Editing a minibinder against a streptococcal TetR family regulator

The target was a TetR family transcriptional regulator from an unclassified Streptococcus, or possibly one domain of it.

Target sequence: MVERKMSPNSLENLKKSNQEANAITRESLEISLLQLLERKSLSKITISELVHRAGVSRSAFYRNYSSKEEILETIFKRSIQRMLAPLSQYSKKADLYLIWLSLFKAAKKEAYVISLAVDYGMEKLLEQAIFDFLEKRNEAKQKKWELI

Starting binder sequence: MDKELIKMIKETFKKLEKLAKKVKSEEDLEEAGKEALNFYEDLPEHIEGSNDPNAPKIVFEIEFIAFKLVLLIVVLMDRMEKRKEEEK

Here is the predicted structure of the unmutated complex.
Amino acid sequence: MVERKMSPNSLENLKKSNQEANAITRESLEISLLQLLERKSLSKITISELVHRAGVSRSAFYRNYSSKEEILETIFKRSIQRMLAPLSQYSKKADLYLIWLSLFKAAKKEAYVISLAVDYGMEKLLEQAIFDFLEKRNEAKQKKWELI
Amino acid sequence: MDKELIKMIKETFKKLEKLAKKVKSEEDLEEAGKEALNFYEDLPEHIEGSNDPNAPKIVFEIEFIAFKLVLLIVVLMDRMEKRKEEEK
């Protein structure tokens, strides 16, 4: 009888499939909230309306978020993370101009969400997300300096 | 030495703020990006040559300000595009 083995790629694909299903639920809520915000203010959006549009249950909503405001805060934080993603992969002395141009292009893709955060008076949340990113990068730089 | 570096930082910040307020096109965004990158690229040379124990904190503050200026530029561009669509 020959030995049966599951390939490492098959195991990794199963893990990715489960993670994608959870992320799809969260993404559906985020997209739905943004779509509703095009038509009316956050205060006028009910959780029933939101979960109906997202195609998820009310209990699935509460497993992921405590409020619609938390969804919006998460959207803004992730928008900043996507904007800053090019900088997290900087590891070579490449053309710094091209890296920063990529940053501005990534930020342009996030322009609607960033502008929405300003409209709702949540600029401090955006600043905190930038602060947190820079703090993590600064810790990595400090490790390099300590090895000298 | 710290007073001269702080003065340079404030002058560069004011220049970047002026550029951000003038952004009307993607070419203007590229110009603002070039100015921010020139400042950022020059900064390690000014600070790494210094034995000032505050150098990492000063670099952090400068990067924080620069990224906030990117947010300002992006917001201004979004509002410019919305205004152009309303005029059609």

All structures, contacts and outcomes described here were predicted by computation, and none was measured in an experiment.

Trial 1. Changing K to F at position 68 and R to V at position 79 made the binder rank worse than the starting design. Both edits replaced a positive charge on the binder's third helix with a hydrophobic group. Neither design could be placed reliably on the target, so there were no contacts to explain the difference. The starting design remained the parent sequence.

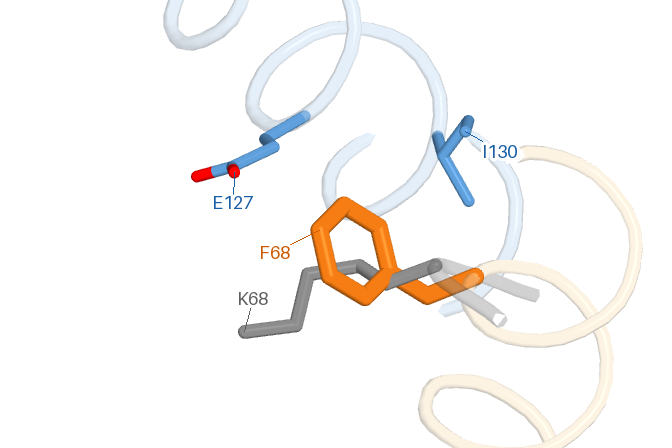
K to F at binder position 68 beside target E127 and I130, with the old side chain in gray, the new one in orange and target residues in blue. Throughout, dashed lines are the polar contacts of just the one model drawn; the text goes by what most predictions agree on, which may be fewer bonds.

Trial 2. With F to Y at position 64 and F to H at position 67, the design ranked worse. Each edit made an aromatic side chain on the third helix more polar, which can be costly if the ring has to be buried. The binder's placement was uncertain before and after, however, so that explanation was only a guess. Neither edit was kept.

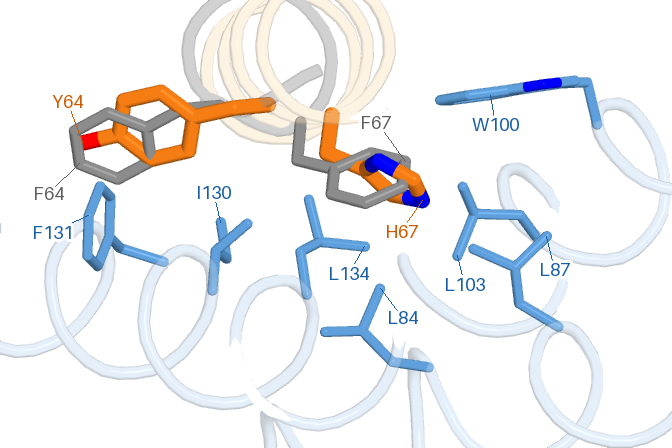
F to Y at binder position 64 and F to H at position 67, with target residues including W100, I130, F131 and L134.

Trial 3. The combination of Y to M at position 40 and F to L at position 67 ranked better and became the parent sequence. The binder now had a credible position on the target. Its M40, on the second helix, lay against target W100, while its L67 sat among target L84, L87, W100, L103, I130 and L134. That hydrophobic pocket plausibly accepted a leucine more easily than a rigid ring, although the gain could not be divided between the two edits.

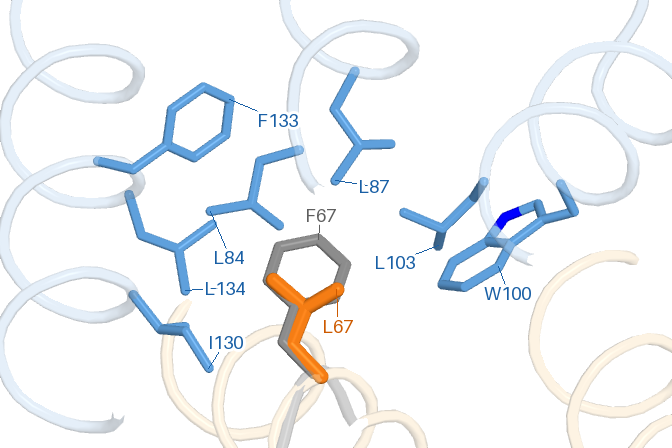
F to L at binder position 67, among target L84, L87, W100, L103, I130 and L134.

Trial 4. The edits E to Y at position 63 and K to F at position 82 ranked far worse, and the parent sequence stood. On the third helix, binder E63 had contacted target L134 and formed a salt bridge with target R137, whereas binder K82 had only grazed target Y112, S115 and D119. The variant no longer docked convincingly. Losing the charge pair was a plausible cause, but the second new ring could also have contributed.

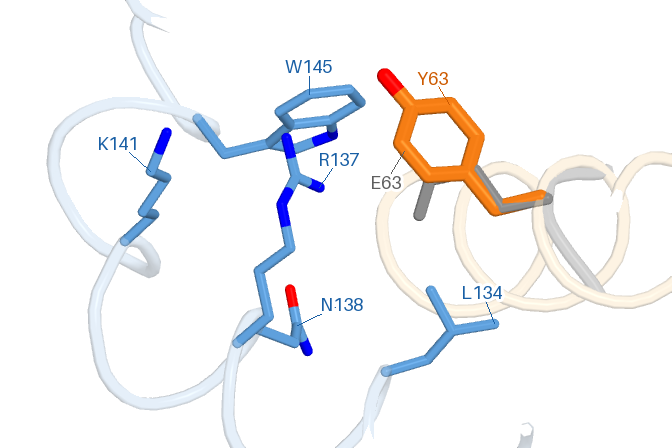
E to Y at binder position 63, near target L134, R137 and N138.

Trial 5. After I to L at position 73 and K to H at position 82, the ranking was essentially unchanged. Binder I73 had rested against target F104, which the leucine only brushed. The histidine gave up the lysine's faint contacts with target Y112, S115 and D119. These two third-helix positions therefore seemed to tolerate modest changes, and the parent sequence was retained.

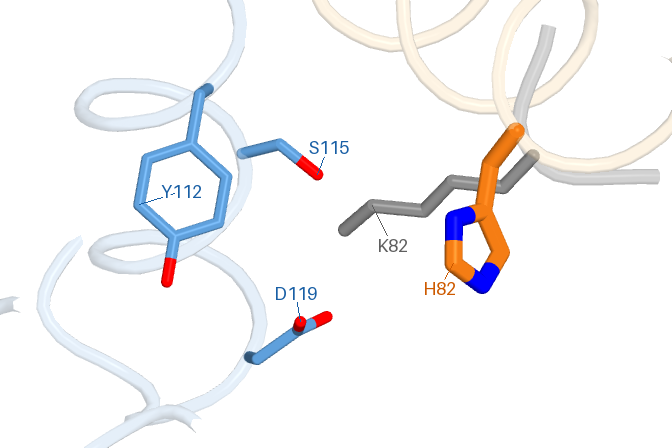
K to H at binder position 82, near target Y112, S115 and D119.

Trial 6. Three edits, E to Y at position 41, L to E at position 67 and V to L at position 74, together ranked far worse and were discarded. In the parent sequence, binder E41 on the second helix met target Y97, binder V74 on the third met target A107, A111 and I114, and binder L67 filled the hydrophobic pocket. Afterwards the complex could not be modelled reliably. A carboxylate in that pocket was the likeliest problem, since burying a charge strips away its water, but the two larger side chains might also have crowded the interface.

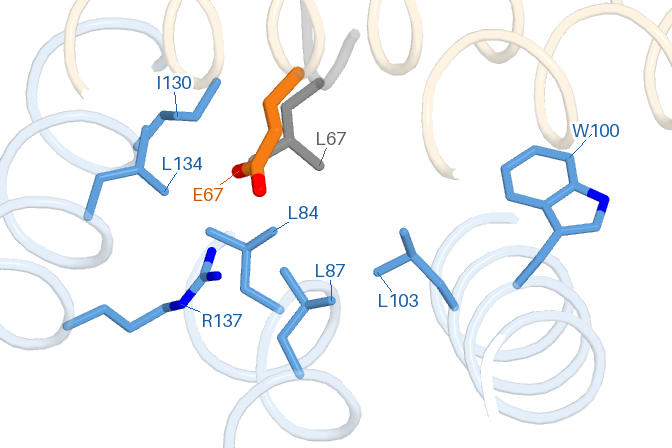
L to E at binder position 67, with target residues including L84, L87, W100, L103 and I130.

Trial 7. A design with E to Q at position 41, F to Y at position 60 and L to G at position 67 ranked far worse. Its placement became uncertain, leaving no dependable counterpart to the contacts of binder E41 with target Y97, binder F60 with target F131, L134 and E135, or binder L67 with the pocket. Glycine would leave the pocket empty and tends to destabilize helices, which made it the main suspect, though it was not tested alone. The parent sequence stayed as it was.

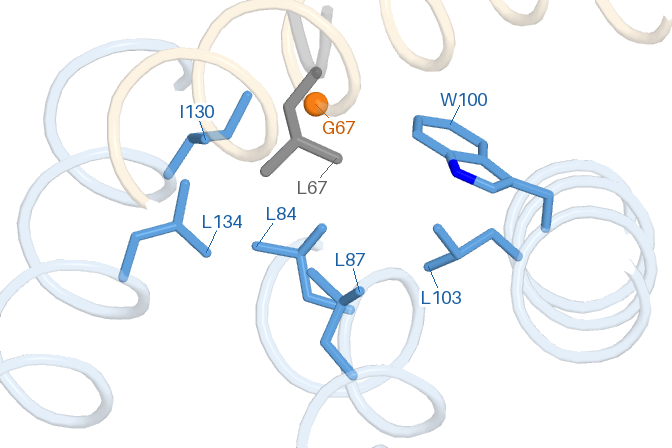
L to G at binder position 67, facing target L84, L87, W100, L103, I130 and L134.

Trial 8. Introducing L to V at position 37, F to Y at position 64 and R to Y at position 79 gave a design that ranked worse and was dropped. Binder L37, on the second helix, had touched target W100. Binder F64 had lain against target E127, I130, F131 and L134, and binder R79 had formed a salt bridge with target D119. The variant had no well-defined docking. A hydroxyl on a largely nonpolar surface, a lost charge pair or a shorter side chain could each have played a part.

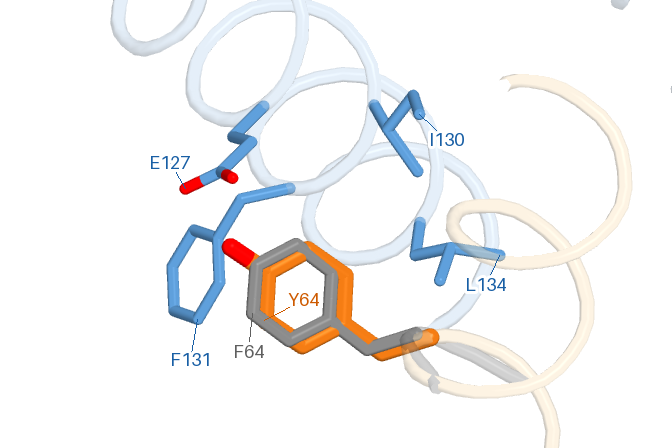
F to Y at binder position 64, beside target E127, I130, F131 and L134.

Trial 9. On its own, L to V at position 37 ranked about level with the parent sequence and was not adopted. The shorter valine no longer reached target W100 consistently, so that contact appeared dispensable in this design. The result also suggested that the decline in trial 8 involved one or both tyrosines.

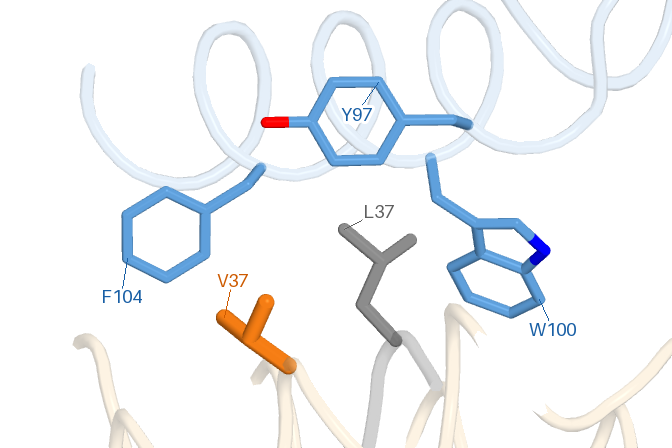
L to V at binder position 37, near target Y97, W100 and F104.

Trial 10. The set of A to L at position 20, P to I at position 44 and D to Y at position 78 ranked far better, and all three entered the parent sequence. On the third helix, binder D78 had contacted target A111 and S115, with a hydrogen bond to the serine. The tyrosine gave up that bond but kept both neighbours and added target Y112. Position 20, on the first helix, made no lasting contact before or after, and binder I44 lost the proline's contact with target L96.

Elsewhere, binder E30 reached target F104 and binder E41 reached target L96, while binder M40, V74 and M77 lost contact with target W100, I114 and K108, respectively. The new ring's broader surface may have helped, as may removing a proline from the second helix, but no single edit could be credited.

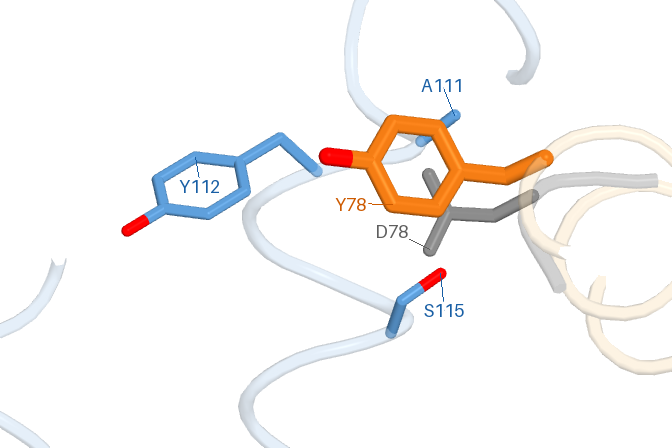
D to Y at binder position 78, against target A111, Y112 and S115.

Trial 11. Replacing H with F at position 46 made no clear difference to the ranking. Neither residue at this second-helix position engaged the target consistently, so the added hydrophobic surface apparently had no partner. Binder M77 regained contact with target K108 without evident benefit, and the edit was left out.

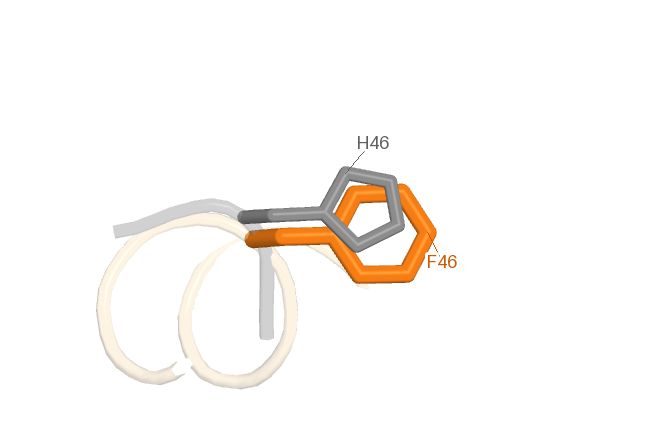
H to F at binder position 46, with no target residue close enough to be drawn.

Trial 12. The single edit Y to I at position 78 ranked worse, so the tyrosine stayed. Isoleucine still met target A111 and S115 but missed target Y112. Contacts also disappeared between binder E30 and target F104, binder V74 and target K108, and binder V75 and target I114. Hydrophobicity alone seemed insufficient here, and the tyrosine's reach and flat ring probably helped seat this end of the interface.

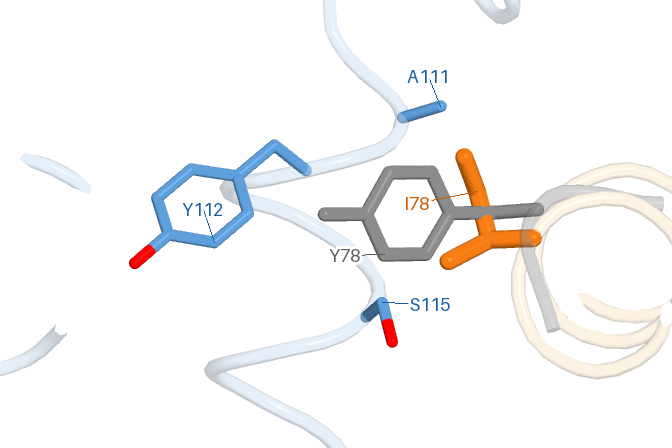
Y to I at binder position 78, beside target A111, Y112 and S115.

Trial 13. Pairing L to Y at position 37 with L to R at position 67 ranked far worse, and neither edit was carried forward. Binder L37 had touched target W100, and binder L67 had been enclosed by target L84, L87, L103, I130 and L134. No trustworthy arrangement emerged for the variant. Together with trial 6, this suggested that the pocket disfavored either charge, although the bulkier residue at position 37 may have shared the blame.

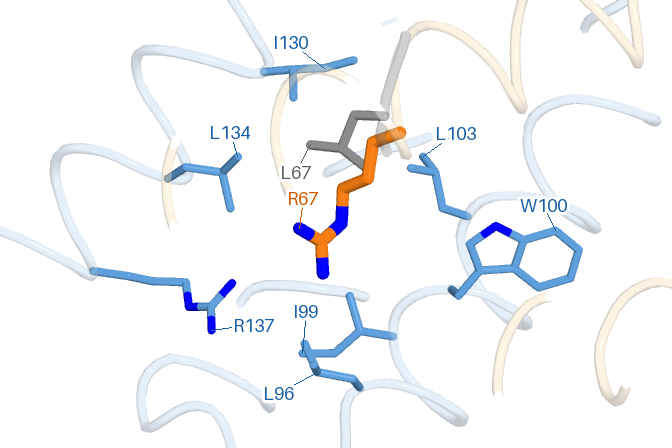
L to R at binder position 67, with target residues including W100, L103, I130 and L134.

Trial 14. With only E to T at position 41, the binder ranked better, giving a new parent sequence. The glutamate had contacted target L96 and hydrogen-bonded to target W100. Threonine lost that bond but nestled against target L96, Y97 and W100. Binder L37 also gained target Y97, binder I44 gained target L96 and binder E63 gained target W100, while binder L71 lost target I80. A compact, uncharged side chain with a methyl group probably let the second helix fit this patch more snugly.

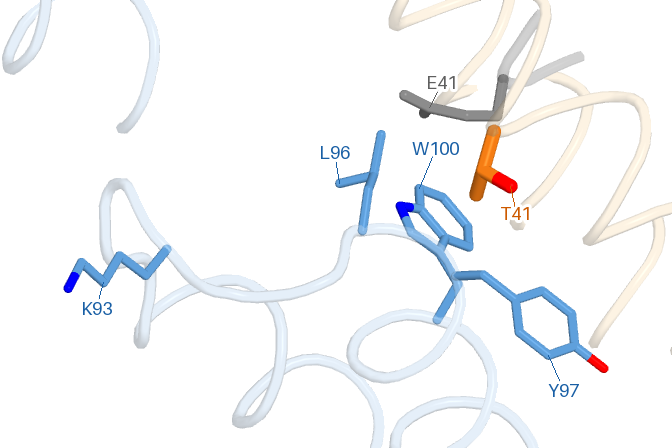
E to T at binder position 41, near target L96, Y97 and W100.

Trial 15. The edits L to R at position 37 and T to S at position 41 ranked far worse and were rejected. Binder L37 had spanned target Y97, W100 and F104, and the arginine kept only the first two. Serine, lacking threonine's methyl group, retained just a glancing contact with target L96. Binder E30 lost both target F104 and its salt bridge with target K108, and binder K34 lost target L101. The second helix appeared to have loosened along its length, through either edit or both.

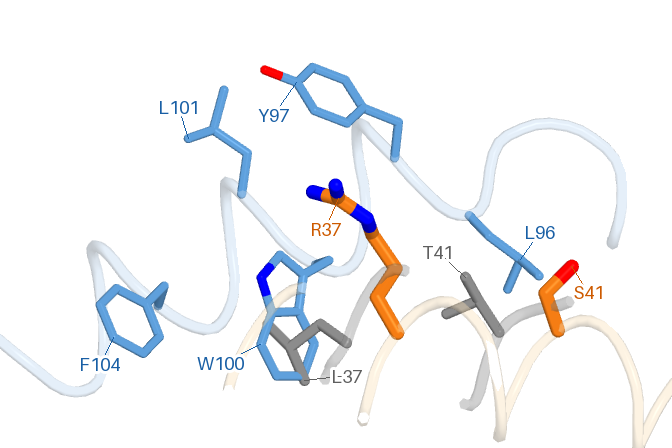
L to R at binder position 37 and T to S at position 41, with target L96, Y97, W100, L101 and F104.

Trial 16. Making L to Y at position 37, E to M at position 63 and R to I at position 79 produced a design that ranked far worse, leaving the parent sequence unchanged. Binder Y37 kept target Y97 and W100 but exchanged F104 for L96. Binder M63 kept target L134 and exchanged W100 for L87, losing the salt bridge with target R137. Binder I79 could not maintain arginine's pairing with target D119 or any other contact. Binder L71 recovered target I80, but binder E30 and K34 lost the same contacts as in trial 15. The missing salt bridges and a displaced second helix were both plausible causes.

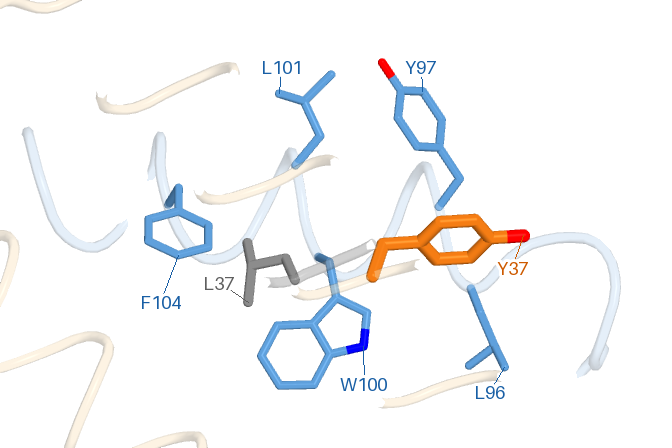
L to Y at binder position 37, with target L96, Y97, W100, L101 and F104.

The best design came from trial 14. It ranked far better than the start, had a confidently predicted interface, and carried the edits from trials 3, 10 and 14.

Final binder sequence: MDKELIKMIKETFKKLEKLLKKVKSEEDLEEAGKEALNFMTDLIEHIEGSNDPNAPKIVFEIEFIALKLVLLIVVLMYRMEKRKEEEK

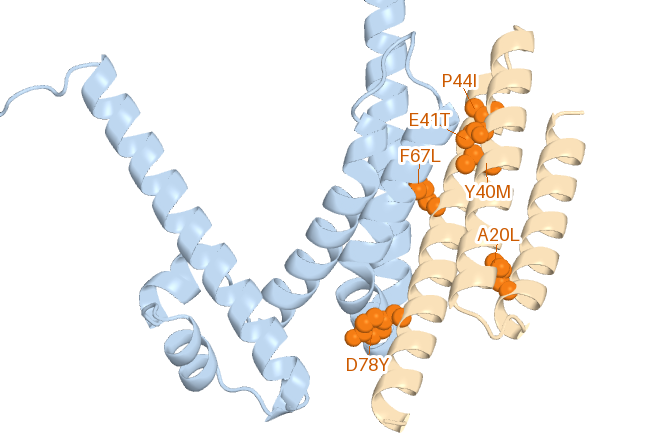
The final complex, with the target in pale blue, the binder in pale orange and the side chains that differ from the start as orange spheres.

The predictions favored a binder that covered the target's hydrophobic face with two helices. On the third helix, they favored leucine at position 67, in the pocket around target L84, L87, W100, L103, I130 and L134. Binder F60 and F64 covered target F131 and L134, and binder V70, L71, V74 and V75 extended the nonpolar contact. At position 78, tyrosine reaching target Y112 was preferred to isoleucine. On the second helix, compact T41 suited target L96, Y97 and W100, alongside aliphatic L37, although valine had been tolerated at position 37 in an earlier design. Binder E30, E63 and R79 formed salt bridges with target K108, R137 and D119, respectively, but none was tested alone.

The predictions argued against charge or glycine at position 67, large side chains at position 37, tyrosine at position 64 and removal of the charges at positions 63 and 79, with the caution that all of these came with other edits. Adding hydrophobic surface at position 46, away from the target, brought no predicted gain.